Scientist: The target is a PepSY domain-containing protein from Bacillales, possibly a single domain of it: MSPNLTLNVVLDIAQQYKNKYELSGDISGDLEGAIRFYSKFDKVNGAVWLVVVNIESNDFFAENEYTIVISDREASVKYIIDPNGHVHSPESKRK

The starting design is an 89-residue minibinder: SVDFSKFDSLEEAIRAFFAEVKNMPEEDRVDFASEQLEELSENYDPSDPDVQDTVRRMVRKYVVKLLRDKPDFEDQAEDIFDLVDEFFQ

Co-folded model of the target and the binder:
Amino acid sequence: MSPNLTLNVVLDIAQQYKNKYELSGDISGDLEGAIRFYSKFDKVNGAVWLVVVNIESNDFFAENEYTIVISDREASVKYIIDPNGHVHSPESKRK
Amino acid sequence: SVDFSKFDSLEEAIRAFFAEVKNMPEEDRVDFASEQLEELSENYDPSDPDVQDTVRRMVRKYVVKLLRDKPDFEDQAEDIFDLVDEFFQ
């Protein structure tokens, strides 16, 4: 399965989403490490892009990150996965 | 009656599963996942939405971490999601 989006387009989608919902954290400049394409993930219909966002942490051994899940077909964010695996959709919170 | 506060031991079981799977031979991982899901059904009701939510949450948590650290895990991750979907059908 060939992706419809490029890494730079996926990065732009993720950055715009972060800015719109005022989400914290930084996406690593190593784009091939931070952004990955998968033909299947979770219950999302179709292929996805996972974008890892690093959150500052006070715990030396704790990994603090969340993941933005982007549909390749729709070119849009479906949800984010918090560090504990919970799914969030900031769009629903605006209502 | 079954107490939903037992989700801590369910989370521990899934954590232990992923700790084991990352250290085992690649060819054994999917069979091990299948066996662990069968064992899980002996203690937790697959039709319980709280059980499904907890399992899927923990699987998402650990799969994302393993994919970051072990690119070779990609094939097993897809199989594990398929097993989880079949288990909760």
């Amino acid at each position: 399965m060939s992706p419809n989006l490029t890494l730079n387009v996926v990065l732009d989608i993720a950055q715009q989403y972060k800015n719109k919902y005022e989400l914290s954290g930084d996406i690593s400049g190593d784009l091939e490490g931070a952004i990955r394409f998968y033909s299947k993930f979770d219950k999302v219909n179709g292929a996805v892009w996972l974008v890892v966002v690093n959150i500052e942490s006070n715990d030396f051994f704790a990994e603090n990150e969340y993941t933005i899940v982007i549909s390749d077909r729709e070119a849009s964010v479906k949800y984010i996965i918090d560090p504990n695996g919970h799914v969030h959709s900031p769009e629903s919170k605006r209502k | 009656s079954v107490d939903f506060s037992k989700f801590d031991s369910l989370e521990e079981a899934i954590r232990a599963f992923f700790a084991e799977v990352k250290n085992m031979p690649e060819e054994d991982r999917v069979d091990f996942a299948s066996e662990q899901l069968e064992e899980l059904s002996e203690n937790y009701d697959p039709s319980d939405p709280d059980v499904q939510d907890t399992v899927r949450r923990m699987v998402r948590k650990y799969v994302v971490k393993l994919l970051r650290d072990k690119p070779d895990f990609e094939d097993q991750a897809e199989d594990i999601f398929d097993l989880v979907d079949e288990f909760f059908q």

Where does it sit?

Colleague: Its helices 3 and 4 lie against the target's strands and loops, covering target Tyr38 and Phe41 and forming salt bridges with target Lys40, Asp42 and Glu65. All structures and binding effects here are computed predictions rather than laboratory measurements.

Scientist: What does p.Asp69Leu/p.Asp85Leu do, in binder helices 3 and 4?

Colleague: It ranks lower than the start. Asp69 has no stable partner, and Asp85 only grazes target Lys40 and Lys43, yet the variant cannot be placed reliably. Those sparse contacts don't explain the loss.

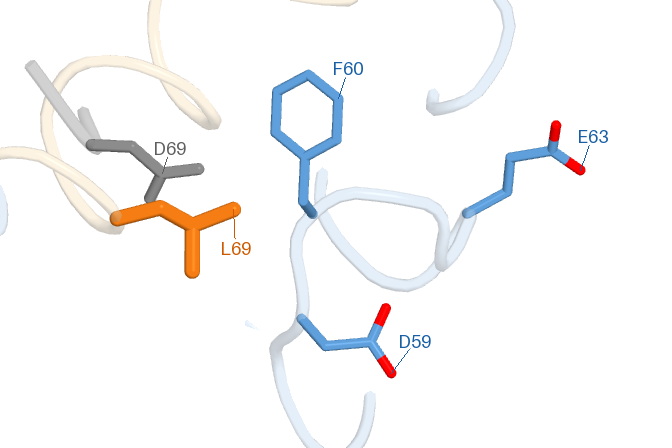
Binder p.Asp69Leu is shown with the old side chain gray, the new one orange, and target Asp59, Phe60 and Glu63 blue. Here and below, any dashes link polar atoms that lie close in one sampled model; the text counts only contacts that most of the models share.

Scientist: And p.Val64His/p.Leu67Tyr, in helix 3?

Colleague: That also ranks worse. Val64 rests on target Phe41 and Leu67 on target Tyr38. Larger, more polar rings may fit poorly against these aromatics, but the variant's placement is too uncertain to tell.

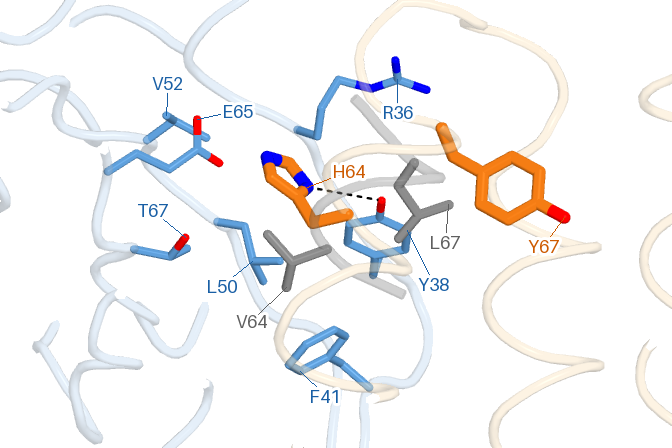
Binder p.Val64His/p.Leu67Tyr appears with target Arg36, Tyr38, Phe41 and their neighbors.

Scientist: What about p.Arg56His/p.Arg57Glu, earlier in that helix?

Colleague: It is computed to be unfavorable. His56 still touches target Lys43, presumably with less charge repulsion. Glu57 stays against target Gly85 and His86 but lacks the arginine's hydrogen bond to the target Asn84 backbone, which may outweigh that relief.

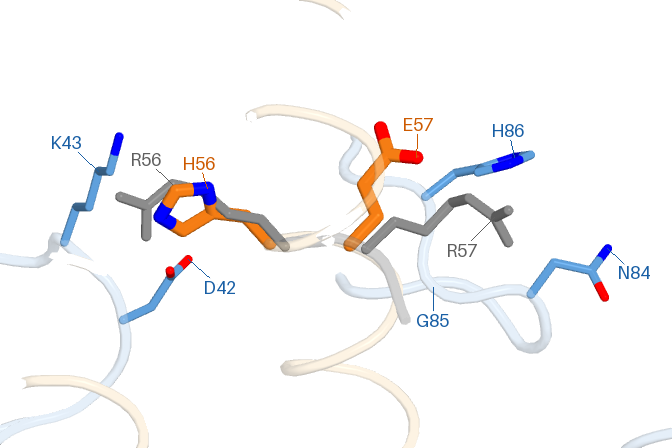
Binder p.Arg56His/p.Arg57Glu is shown with target Lys43, Asn84, Gly85 and His86.

Scientist: How does p.Gln52Asp/p.Arg60Trp fare, also in helix 3?

Colleague: It ranks far lower, with no dependable placement. Gln52 only brushes target Lys43, whereas Arg60 forms a salt bridge with target Asp42 and hydrogen-bonds to the target Gly85 backbone. Tryptophan cannot supply that charge, a plausible cause, though the substitutions aren't separated.

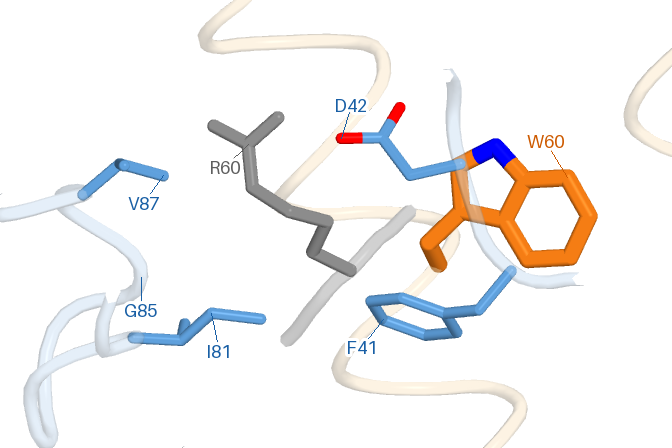
Binder p.Arg60Trp appears with target Asp42, Ile81, Gly85 and Val87.

Scientist: What happens with p.Ala77Lys, in helix 4?

Colleague: It ranks higher and becomes the working design. Alanine has no steady contact, while lysine reaches along target Tyr38 and Phe41 to hydrogen-bond with the target Lys40 backbone. The binder shifts and helix 1 engages: Arg15 and Ala19 meet target Phe61, and Lys22 meets target Phe60. These gains apparently outweigh losing the salt bridge from binder Asp82 to target Lys40.

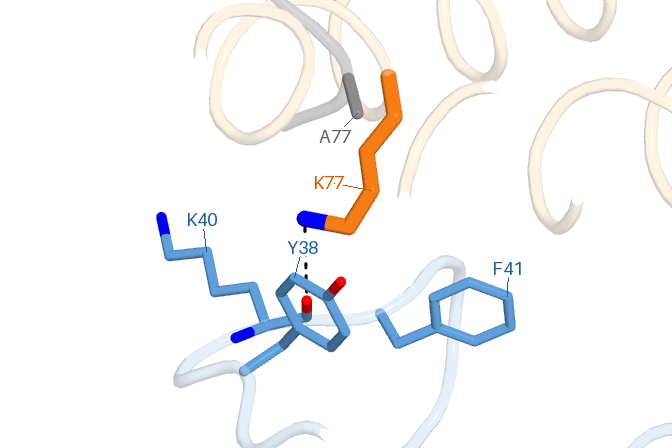
Binder p.Ala77Lys is shown with target Tyr38, Lys40 and Phe41.

Scientist: On that background, what of p.Lys22Ala/p.Lys65Thr?

Colleague: It ranks worse. Lys65, in helix 3, hydrogen-bonds to the backbone of target Asp59, Phe60 and Ala62 and pairs with target Glu65; threonine hardly reaches the target. Ala22 loses target Phe60, and the binder shifts away from target Phe61. Either shortening could loosen the hold on this loop.

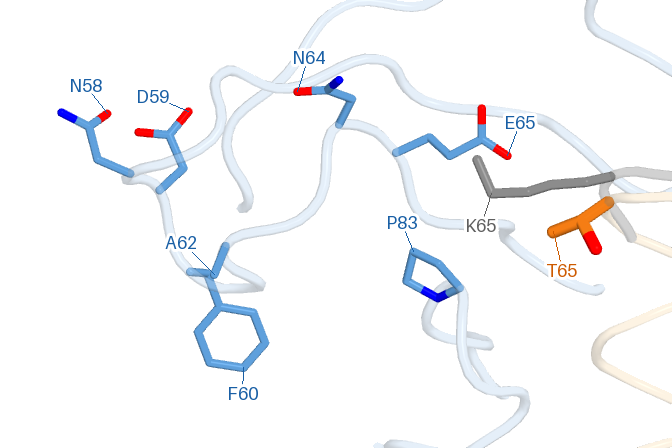
Binder p.Lys65Thr appears with target Asp59, Phe60, Ala62 and Glu65.

Scientist: And p.Val64Ile/p.Lys77Ala?

Colleague: It is less likely to bind, by the model. Binder position 64 trades target Thr67 for target Phe41 and Ile81, while Ala77 gives up the lysine's contacts. Helix 1 leaves the target's phenylalanines, which suggests that restoring alanine undoes the earlier shift.

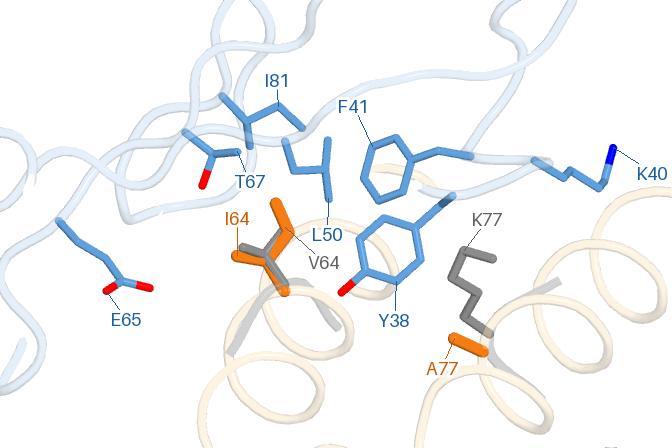
Binder p.Val64Ile/p.Lys77Ala is shown with target Tyr38, Lys40, Phe41, Thr67 and Ile81.

Scientist: What does p.Lys22Arg do, in helix 1?

Colleague: It is computed to be favorable and joins Lys77 in the working design. Both side chains lie against target Phe60. Arginine's flat guanidinium group may suit an aromatic face better, although the contacts alone show no difference.

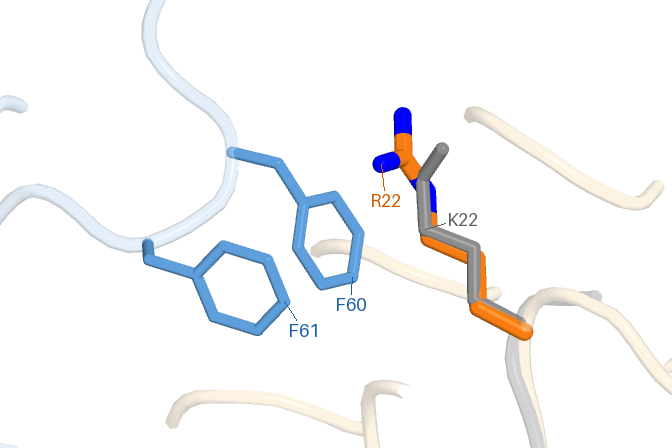
Binder p.Lys22Arg appears with target Phe60 and Phe61.

Scientist: How about p.Tyr62Ile, in helix 3?

Colleague: It ranks lower. Tyrosine touches target Phe60 and Phe61, while isoleucine holds neither, and binder Arg15 loses target Phe61 too. A shorter, branched side chain probably cannot replace ring-against-ring packing here.

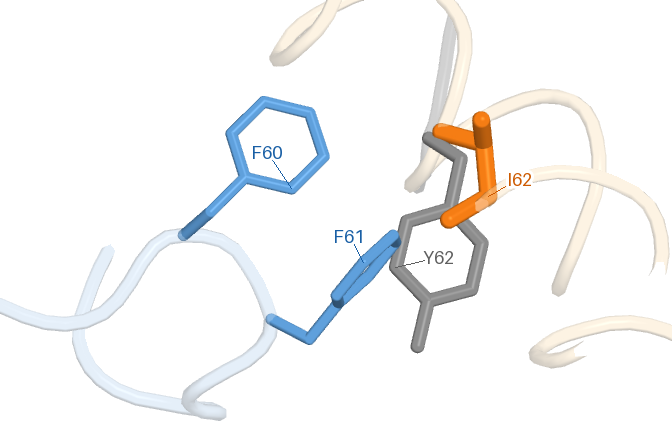
Binder p.Tyr62Ile is shown with target Phe60 and Phe61.

Scientist: What comes of the round with p.Lys65His?

Colleague: It ranks worse. Histidine still touches target Glu65 but loses the salt bridge, along with hydrogen bonds to target Asn64 and the backbone of target Phe60 and Ala62. Shorter and mostly neutral, it seems a poor stand-in for lysine's charged tip.

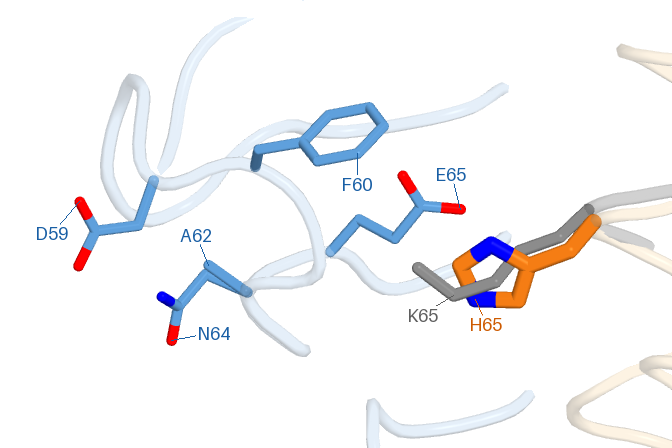
Binder p.Lys65His appears with target Phe60, Ala62, Asn64 and Glu65.

Scientist: And p.Lys77Ile?

Colleague: That ranks far lower. Isoleucine keeps target Tyr38 but loses target Phe41 and cannot donate the hydrogen bond to the target Lys40 backbone. Neighboring binder Glu78 also loses its bond to the target Asp42 backbone. The position appears to need length and a polar tip as well as packing.

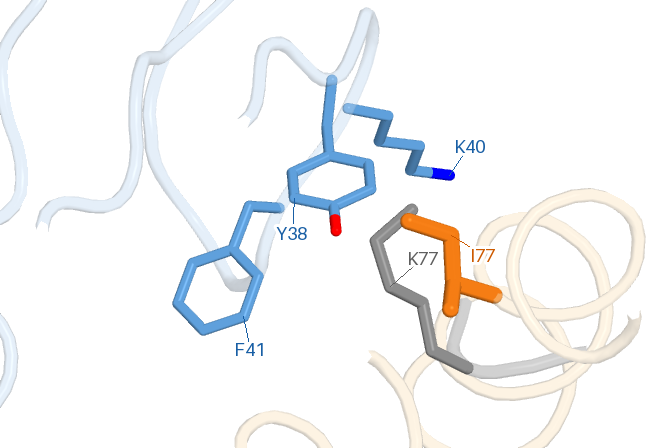
Binder p.Lys77Ile is shown with target Tyr38, Lys40 and Phe41.

Scientist: What about p.Arg15Leu/p.Leu66Tyr, in helices 1 and 3?

Colleague: By the model, it is far less likely to bind. Arg15 lies on target Phe61 and Leu66 on target Phe60, and neither replacement keeps a steady contact. The binder shifts, taking its Arg22 and Tyr62 off target Phe60 as well. Losing this aromatic patch probably explains the drop, though either substitution could trigger it.

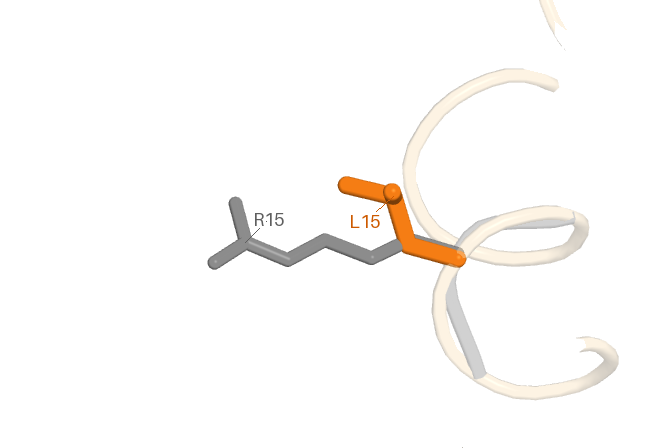
Binder p.Arg15Leu is shown with the old binder laid onto the new pose and no target residue near enough to draw.

Scientist: How does p.Lys61Gln do, in helix 3?

Colleague: It is computed to be unfavorable. Glutamine stays against target Asn84 and gains a hydrogen bond to the target Pro83 backbone, but gives up lysine's salt bridge with target Glu63. The charge pair seems worth more beside this acidic loop.

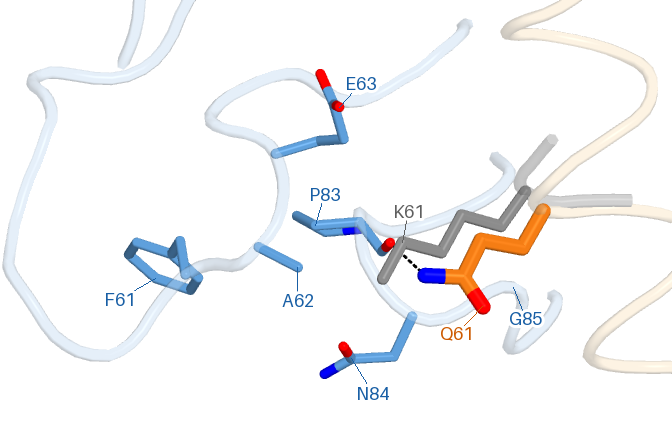
Binder p.Lys61Gln appears with target Glu63, Pro83 and Asn84.

Scientist: And p.Arg60Pro/p.Leu67Ile?

Colleague: It ranks lower, and the binder sits differently. Arg60's contacts with target Gly85 and Val87 give way to Pro60 against target Arg36 and Tyr38. Binder position 67 leaves target Tyr38 and just skims target Asp30. Proline may distort helix 3, but its effect isn't isolated.

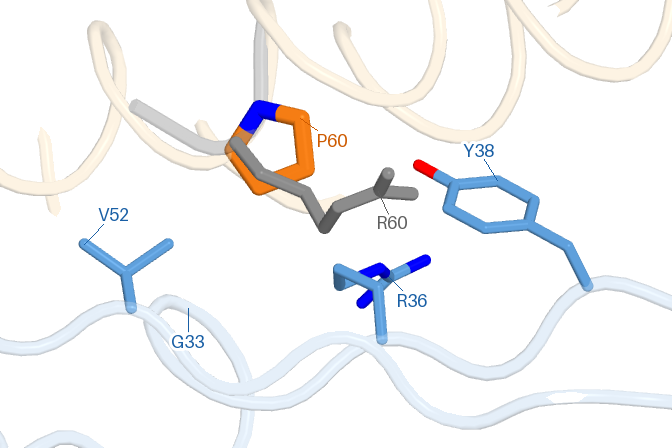
Binder p.Arg60Pro is shown with target Gly33, Arg36, Tyr38 and Val52, the old binder laid onto the new pose.

Scientist: What does p.Lys65Tyr give?

Colleague: A design that ranks worse. Tyrosine lies against target Phe60 and Ala62 and keeps the backbone hydrogen bond to the former, but loses the bonds to target Ala62 and Asn64 and the salt bridge with target Glu65. As with threonine and histidine, the missing feature seems to be a flexible, charged donor.

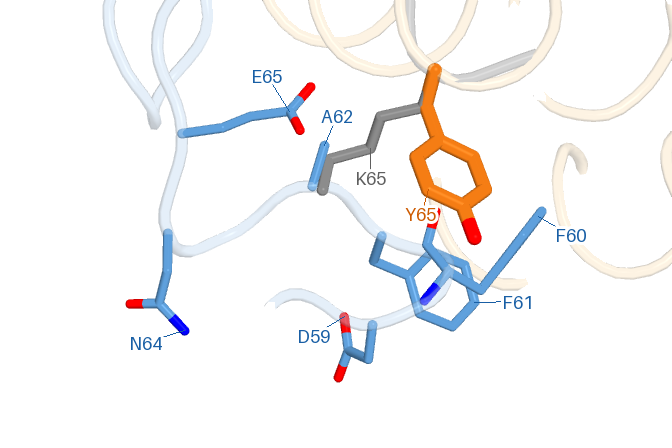
Binder p.Lys65Tyr appears with target Phe60, Ala62, Asn64 and Glu65.

Scientist: How about p.Asp53Thr/p.Asp69Glu, both in helix 3?

Colleague: It ranks better, and both substitutions enter the working design. Before and after, binder position 53 only grazes target His86, and binder position 69 rests on target Phe60. Glutamate's extra length might improve that fit, but the contacts don't explain the gain or show which change supplies it.

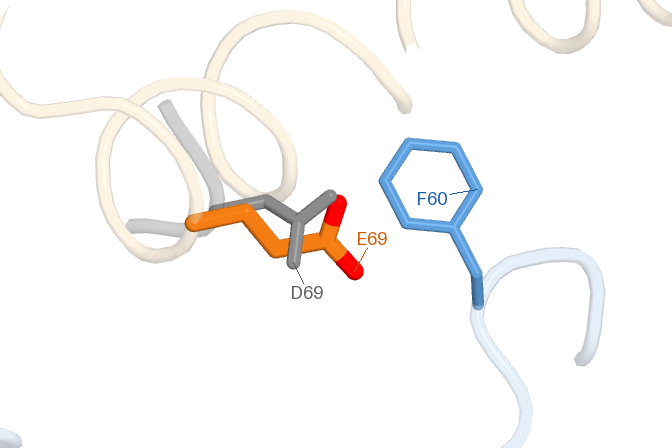
Binder p.Asp69Glu is shown with target Phe60.

Scientist: What happens with p.Arg57Val/p.Glu78Gly, in helices 3 and 4?

Colleague: It ranks far worse, and its position on the target is uncertain. Arg57 hydrogen-bonds to the target Asn84 backbone, and Glu78 to the target Asp42 backbone while lying against target Lys40 and Phe41. Neither replacement has a side chain for such bonds, and glycine may also weaken the helix.

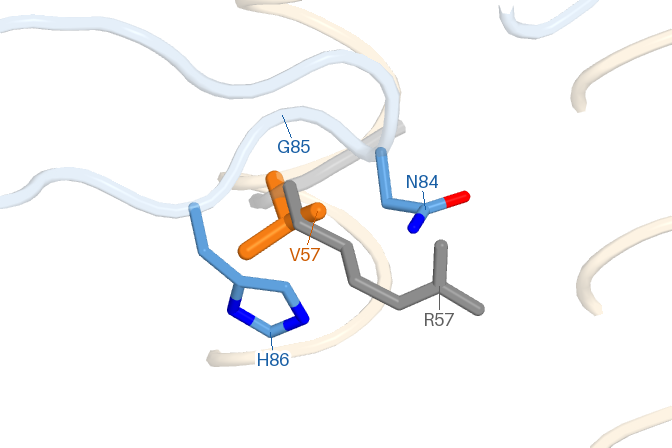
Binder p.Arg57Val appears with target Asn84, Gly85 and His86.

Scientist: And p.Glu78Lys/p.Asp85Met, in helix 4?

Colleague: It is computed to be strongly unfavorable, and no trustworthy placement emerges. In the working design, Glu78 sits by target Lys40, and Asp85 pairs with target Lys43 despite being near target Asp42. Removing both acids and adding a positive charge plausibly suits those target lysines poorly.

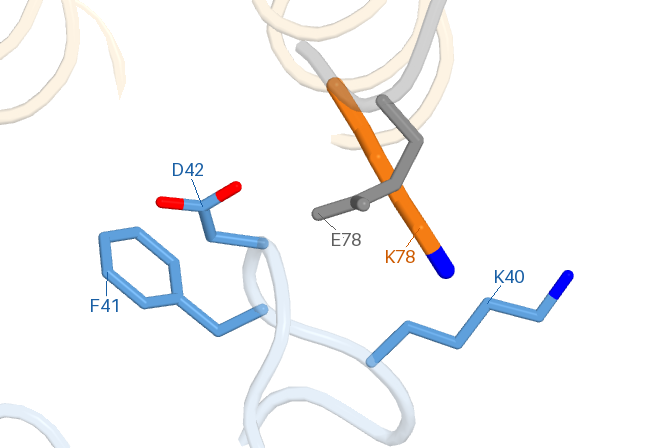
Binder p.Glu78Lys is shown with target Lys40, Phe41 and Asp42, the variant laid onto the earlier design's pose.

Scientist: What does p.Arg68Leu do, in helix 3?

Colleague: It ranks far lower. Leucine keeps the contact with target Val52 and adds target Arg36, but loses arginine's salt bridge with target Glu65. Binder Lys65 now pairs with that glutamate, apparently without making up the loss.

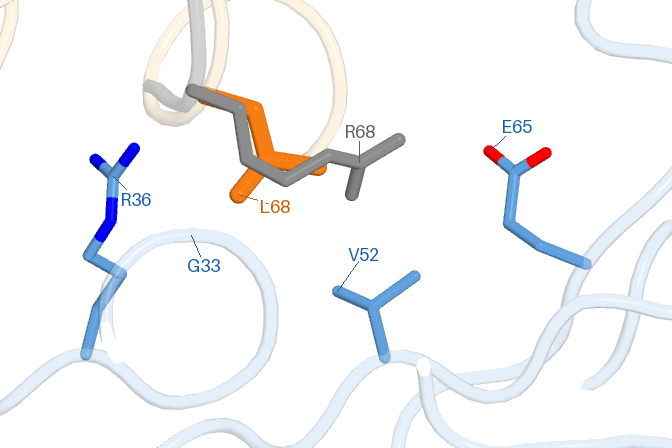
Binder p.Arg68Leu appears with target Gly33, Arg36, Val52 and Glu65.

Scientist: Which design ranks highest overall?

Colleague: The one carrying p.Lys22Arg/p.Asp53Thr/p.Asp69Glu/p.Ala77Lys. It ranks far higher than the start, and its interface is predicted with confidence. Its sequence is: SVDFSKFDSLEEAIRAFFAEVRNMPEEDRVDFASEQLEELSENYDPSDPDVQTTVRRMVRKYVVKLLREKPDFEDQKEDIFDLVDEFFQ

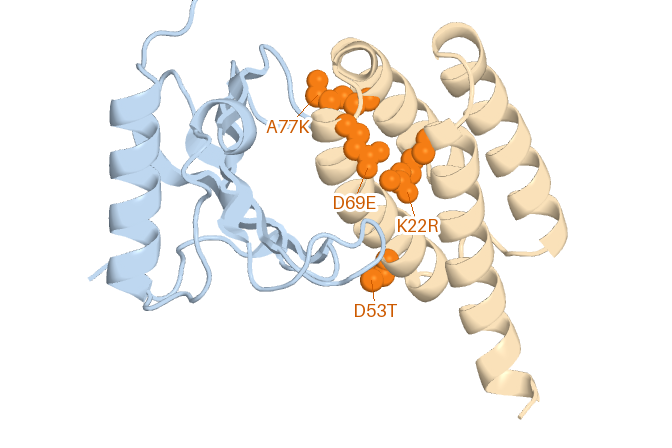
The whole final complex shows the target in pale blue, the binder in pale orange and side chains that differ from the start as orange spheres.

Scientist: So what does this target want from a binder?

Colleague: The predictions favor covering both of its aromatic patches. At target Tyr38 and Phe41, binder position 77 does best with lysine, which packs along its length and donates a backbone hydrogen bond; alanine and isoleucine fall short. Binder Leu67 and Phe81 add hydrophobic packing, with acidic Glu78 and Asp85 near the target's lysines. At target Phe60 and Phe61, the favored binder residues are an aromatic Tyr62 and arginine at position 22, with Arg15 alongside.

Along helix 3, the predictions favor long, positive side chains: Lys61 for target Glu63, Arg68 for target Glu65, and Lys65 for the target loop's backbone. Binder Arg57 and Arg60 bond to the backbone at target Asn84 and Gly85, though their support comes only from paired substitutions. The predictions argue against trading these charged tips for neutral or hydrophobic groups, shortening the side chains that reach the target's phenylalanines and, more tentatively, putting proline or glycine into the contact helices.